Designing a minibinder against a Nocardia DUF3562 domain-containing protein

Target sequence, possibly one domain of the protein: MTTHENQQLDEVIERLTIRYPTIAPAEIADIVRHTYDHFAKAHVRDFVPLLVEHHIRDELGTPTGEIPPIPD

Starting binder: SLSKIEQLKILRNLMKAVVRDPTEKNLNAFFKQAKKIIKEFPEVKDRLLDVVELVQKEDEESYKKALIVLEKVIESEQN

Predicted structure:
Amino acid sequence: MTTHENQQLDEVIERLTIRYPTIAPAEIADIVRHTYDHFAKAHVRDFVPLLVEHHIRDELGTPTGEIPPIPD
Amino acid sequence: SLSKIEQLKILRNLMKAVVRDPTEKNLNAFFKQAKKIIKEFPEVKDRLLDVVELVQKEDEESYKKALIVLEKVIESEQN
């Protein structure tokens, strides 16, 4: 992972945290890292942060105000 | 400057070249054009990222699927 790519992934985490306020930021970061591992071997790196964010938004869908999965 | 539909048609031609002959040159040309369209026309970004994701799988069936998806994007932009 390059420094530029790492900075872009940090920005992805920030944007997703804002978009999904009911999900804990640490969980967002874990989801981002897991999704990133799926694209880690991509030939063209320019799209990796965009694909990570796209994939997560597609899986999580439109924010509905759901309560985050945190312990009682 | 070229319109959104003309740039999508250029991308389609590049995708066809990848399906026929997936050299590094043809793949790089495809990705360069896709990045240009996404930057200029963010409203098609999500649909084009579906196409890009398929191309990044780097196999013949995924290239063919990517072309089919791209054709649908073009069709919807023409009405």

The target's site combines hydrophobic Phe39, Ala42, Val44, Phe47, Leu50 and Leu51 with polar His43, Asp46, His54, His55, Arg57 and Asp58. The binder meets it with its second and third helices.

Nothing here is measured in a lab: structures are computed, and each effect is judged from the predicted interface. Every round makes substitutions in the current lead, the best binder so far.

Round 1. Problem: Glu53, in binder helix 3, rests against target Phe39. Give a verdict on Glu53 to Asp: tighter, looser or the same binding? Solution: Much tighter, by prediction, and this becomes the current lead. Asp53 meets target Leu51 and hydrogen-bonds to target His55, while binder Gln56 takes over the Phe39 contact. The shorter side chain probably seats its carboxylate more comfortably beside the histidine.

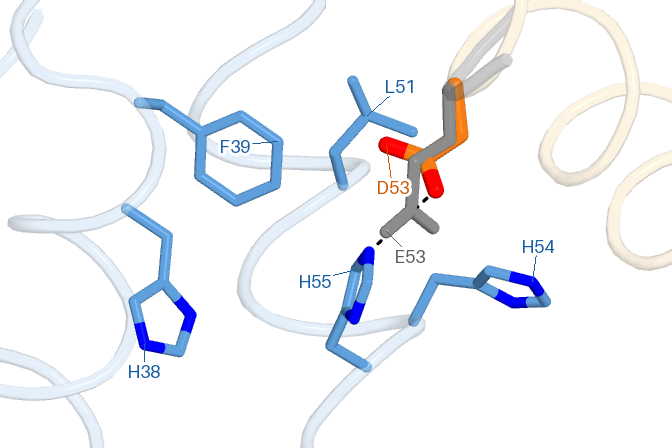
Glu53 to Asp, with the old side chain gray, the new one orange, and target residues including Phe39, Leu51 and His55 blue. Here and below, any dashes link polar atoms that lie close in one sampled model; the description keeps to bonds found in a majority of the models.

Round 2. Problem: Helix 2 takes Leu27 to Val, Phe31 to Ile and Ile38 to His, and helix 3 takes Lys45 to Glu. Leu27 has no lasting contact, Phe31 touches target Val44 and Phe47, and Ile38 and Lys45 graze target Phe47 and Leu50, respectively. Does this weaken or strengthen the association? Solution: It is predicted to strengthen it, and all four are kept. Ile31 adds target Asp46 to its contacts, and His38 lies against target Phe47 and Leu50. Binder Ala34 now reaches Phe47 too, and binder Glu58 hydrogen-bonds to the backbone of target His43. Helix 2 may fit more closely, but no single substitution can be credited.

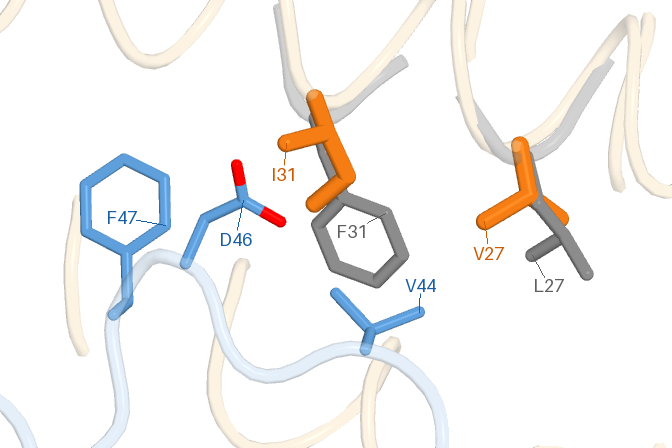
Phe31 to Ile and Leu27 to Val, beside target Val44, Asp46 and Phe47.

Round 3. Problem: The substitutions are Asp46 to Ile, Val52 to Ala and Asp53 to Ala in helix 3, and Glu58 to Asp in the following loop. In order, the old residues engage target His54 and Arg57; Phe47; Leu51 and His55; and His43. Does the binder hold on any differently? Solution: Yes, its predicted hold is far weaker, and the lead stays. The variant cannot be placed reliably, so lost polar bonds and hydrophobic bulk are only plausible causes.

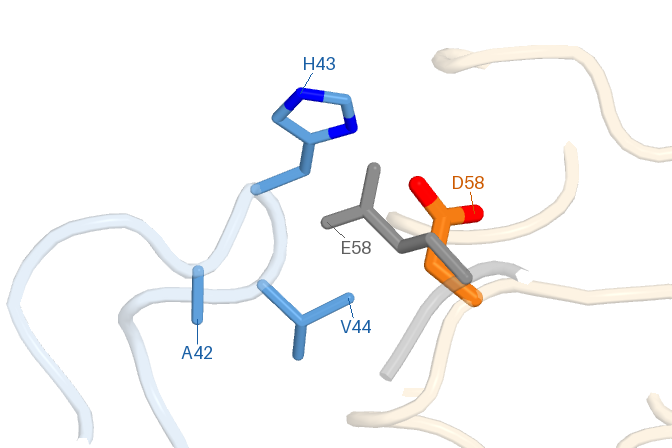
Glu58 to Asp, beside target Ala42, His43 and Val44.

Round 4. Problem: Binder Ile31, His38 and Val52 surround target Phe47, and Gln56 in helix 3 touches target Phe39. Do Ile31 to Ser, His38 to Val, Val52 to Phe and Gln56 to Ser do anything to binding? Solution: Yes, they greatly weaken predicted binding and are dropped. Ser31 hydrogen-bonds to target Asp46 and Phe52 reaches target Leu50, but Val38 loses touch, Ser56 only brushes the surface, and binder Lys35 and Leu49 leave Phe47. The changed sizes probably disturb the fit around that ring.

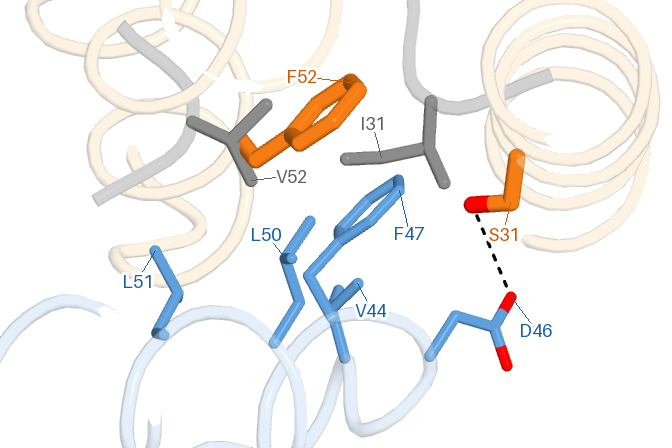
Ile31 to Ser and Val52 to Phe, beside target Asp46, Phe47 and Leu50.

Round 5. Problem: Ile37, in helix 2, has no lasting target contact. Is binding tighter, looser or the same with Ile37 to Val? Solution: About the same, as computed, so the lead stands. Valine also stays clear of the target, which presumably makes the missing methyl group unimportant.

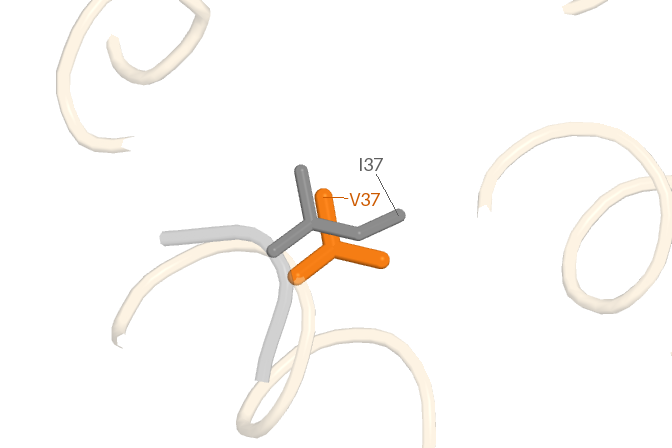
Ile37 to Val, with no target residue near enough to draw.

Round 6. Problem: Val52, in helix 3, touches target Phe47. Does Val52 to Ile weaken or strengthen the association? Solution: Neither appreciably, by prediction, and valine stays. Isoleucine touches the same ring, suggesting that either branched hydrophobic residue serves.

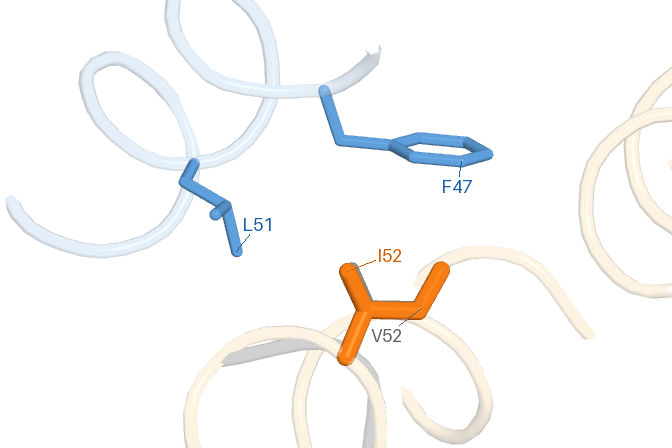
Val52 to Ile, beside target Phe47 and Leu51.

Round 7. Problem: Ile37 to His and Lys39 to Asn alter helix 2 residues without target partners. Asp53 to Glu alters the partner of target Leu51 and His55, and Gln56 to Leu that of target Phe39. Does the binder hold on any differently? Solution: Yes, it loses much of its predicted hold, and none is kept. Glu53 still bonds to His55, but Leu56 shifts to target Val44 and Leu51, and binder Leu49 loses target Leu50. The two interface substitutions are the likelier causes.

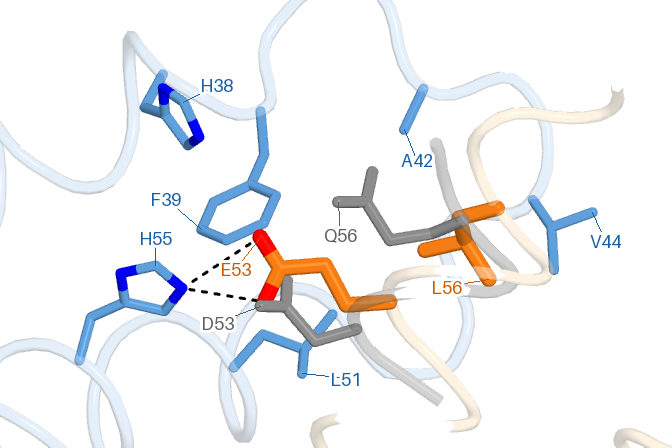
Asp53 to Glu and Gln56 to Leu, beside target Phe39, Val44, Leu51 and His55.

Round 8. Problem: In helix 3, Glu45 grazes target Leu50, and Leu49 spans target Phe47, Leu50, Leu51 and His54. Binder Val52 meets Phe47, and binder Asp53 bonds to His55. Do Glu45 to Ser, Leu49 to Phe, Val52 to Ala and Asp53 to Leu affect binding at all? Solution: Yes, predicted binding falls sharply, and the lead stays. No trustworthy bound arrangement emerges. Phenylalanine may crowd the center, and leucine cannot supply aspartate's hydrogen bond, but these effects cannot be separated.

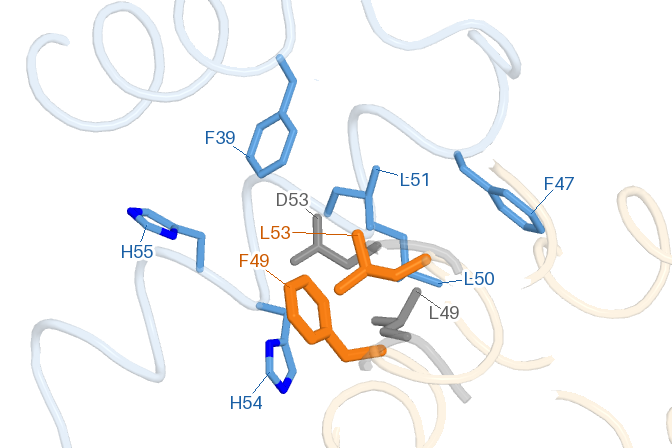
Leu49 to Phe and Asp53 to Leu, beside target Phe47, Leu50, Leu51, His54 and His55.

Round 9. Problem: Val18 to Ile in helix 1 and Lys64 to Arg in helix 4 lie outside the interface. Val27 to Ile changes a residue grazing target Val44, and Gln56 to Leu one touching target Phe39. What is the verdict: tighter, looser or the same? Solution: Looser, by prediction, so the set is dropped. Leu56 trades Phe39 for Val44, while the other positions' contacts are unchanged. That points to the loss of glutamine, without proving it responsible.

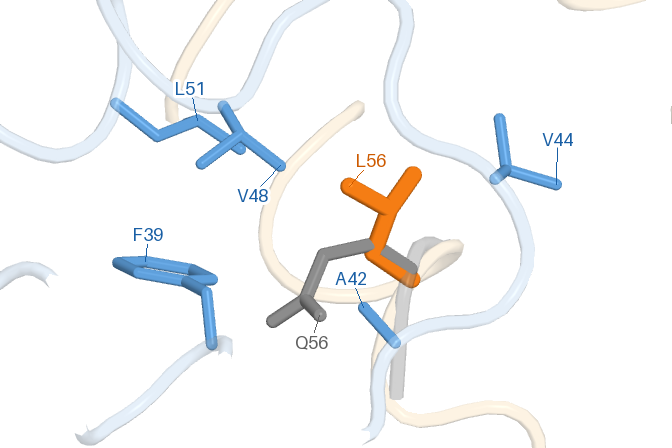
Gln56 to Leu, beside target Phe39, Val44 and Leu51.

Round 10. Problem: Ile68, in helix 4, has no regular target partner. Does Ile68 to Thr weaken or strengthen the association? Solution: It is expected to do neither, and the lead is unchanged. Threonine makes no contact either, so its added polarity probably matters little to the interface.

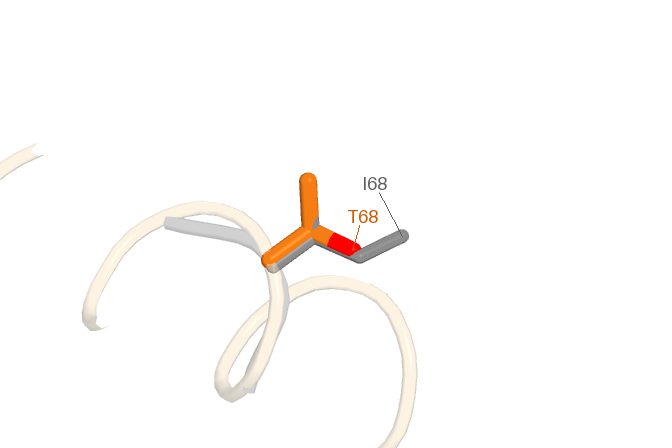
Ile68 to Thr, with no target residue close enough to show.

Round 11. Problem: Binder Asp53 touches target Leu51 and hydrogen-bonds to target His55. With Asp53 to Glu alone, does the binder hold on any differently? Solution: Yes, its modelled hold is far weaker, and aspartate stays. Glutamate keeps both partners, but binder Gln56 slips from target Phe39 to Val44, and binder Glu58 loses its bond to the target His43 backbone. The charge is identical, so the extra length seems to displace neighboring contacts.

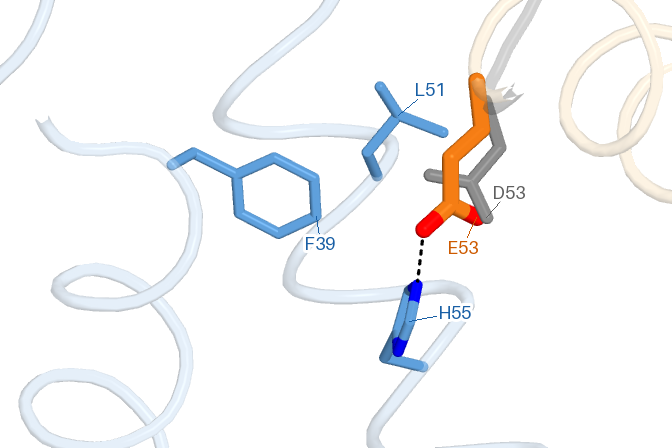
Asp53 to Glu, beside target Phe39, Leu51 and His55.

Round 12. Problem: Lys32, in helix 2, makes no persistent target contact. Does Lys32 to Ala do anything to binding? Solution: Not really; it is predicted to be neutral and is not adopted. Alanine is likewise out of contact, and the positive charge appears dispensable.

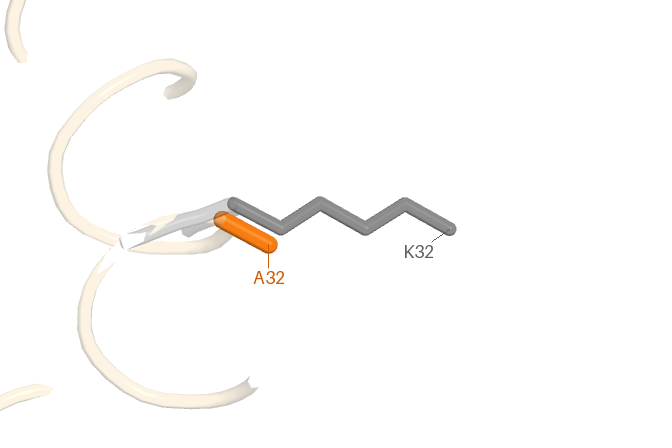
Lys32 to Ala, with no target residue in drawing range.

Round 13. Problem: Glu24, early in helix 2, also lacks a target partner. Is binding tighter, looser or the same with Glu24 to Ala? Solution: Much the same, as modelled, and the lead stands. Alanine gains no contact, so this position is probably too remote to matter.

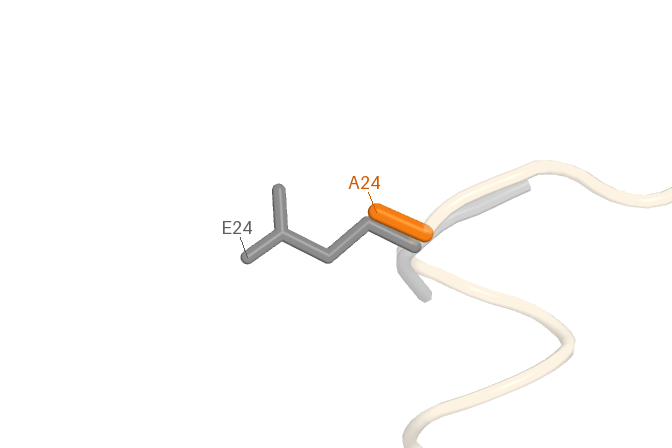
Glu24 to Ala, with no target residue nearby to draw.

Round 14. Problem: Binder Gln56 leans on target Phe39. Does Gln56 to Glu weaken or strengthen the association? Solution: It weakens it greatly in the prediction, so glutamine stays. Glu56 touches target Leu51 instead, and binder Glu58 loses its packing against target His43. With size nearly unchanged, the likely cost is a negative charge beside hydrophobic side chains.

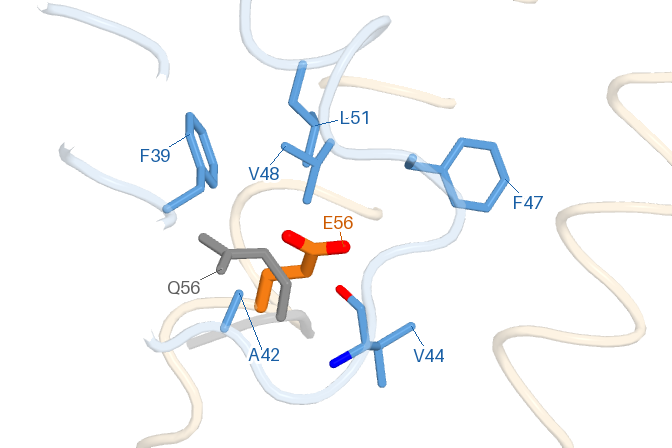
Gln56 to Glu, beside target Phe39, Val44 and Leu51.

Round 15. Problem: Glu58, in the binder loop, lies against target His43 and hydrogen-bonds to both its backbone and its side chain. Does Glu58 to Tyr change the binder's hold? Solution: Yes, the predicted hold is much poorer, and glutamate stays. Tyrosine bonds to the backbone of target His43 and Val44 but gives up the histidine side chain. A carboxylate seems better able to engage both parts of His43 at once.

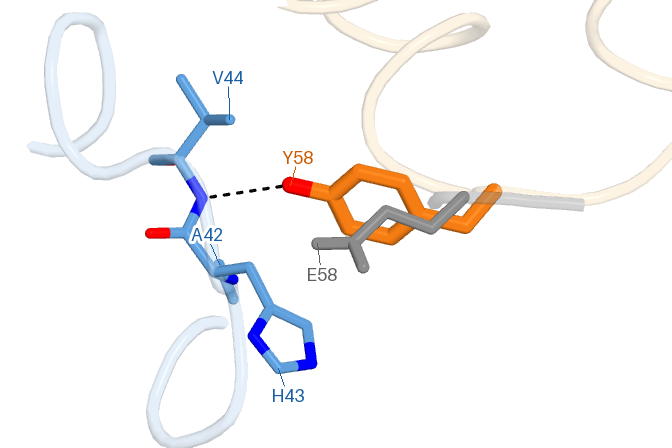
Glu58 to Tyr, beside target Ala42, His43 and Val44.

Round 16. Problem: Binder Lys35 forms a salt bridge with target Asp46, and binder Asp46 forms one with target Arg57. Binder His38 covers target Phe47 and Leu50, and binder Glu58 holds target His43. Do Lys35 to Val, His38 to Lys, Asp46 to Thr and Glu58 to His affect binding at all? Solution: Yes, computed binding is far weaker, and all are discarded. The variant's placement is too uncertain to read contacts, though removing both salt bridges plausibly contributes.

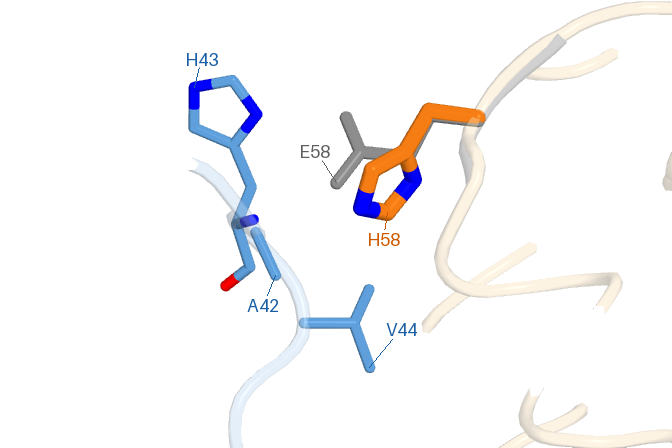
Glu58 to His, with the variant laid onto the earlier design's pose beside target Ala42, His43 and Val44.

Round 17. Problem: Ala34, in helix 2, sits against target Phe47. Give a verdict on Ala34 to Trp: tighter, looser or the same? Solution: Far looser, by prediction, and alanine stays. Tryptophan reaches target Phe47 and Leu50, but binder Lys35 and His38 lose Phe47, and binder Asp46 loses target His54. The large ring probably wedges its neighbors away from the target.

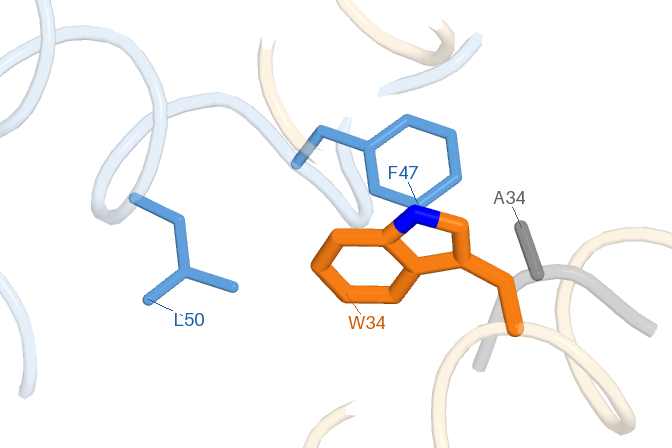
Ala34 to Trp, beside target Phe47 and Leu50.

The best design overall is the lead from round 2, carrying Leu27 to Val, Phe31 to Ile, Ile38 to His, Lys45 to Glu and Glu53 to Asp. Its interface is modelled with confidence, and it is predicted to bind far better than the start.

Final binder: SLSKIEQLKILRNLMKAVVRDPTEKNVNAFIKQAKKIHKEFPEVEDRLLDVVDLVQKEDEESYKKALIVLEKVIESEQN

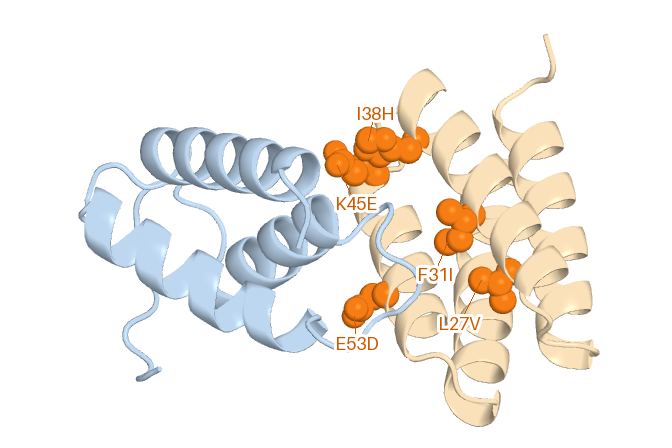
The final complex, with the target pale blue, the binder pale orange and the side chains that differ from the start as orange spheres.

What does this target want from a binder? The predictions favor a close fit around target Phe47, built from binder Ile31, Ala34, Lys35, His38, Leu49 and Val52. Position 34 does best small, and position 52 accepts valine or isoleucine. Leucine at 49 spans the hydrophobic center, although it, like positions 31, 35 and 38, is never changed alone.

Around that core, the predictions favor a short aspartate at binder position 53 for target His55, a neutral glutamine at 56 for target Phe39, and a glutamate at 58 for target His43. Single substitutions support each choice. Salt bridges from binder Lys35 to target Asp46 and from binder Asp46 to target Arg57 complete the interface, on less direct evidence.

The changes to avoid, by these predictions, are bulk at 34, extra length at 53, negative charge and probably leucine at 56, and tyrosine at 58. The single substitutions at binder positions 24, 32, 37 and 68, all outside the interface, make little predicted difference.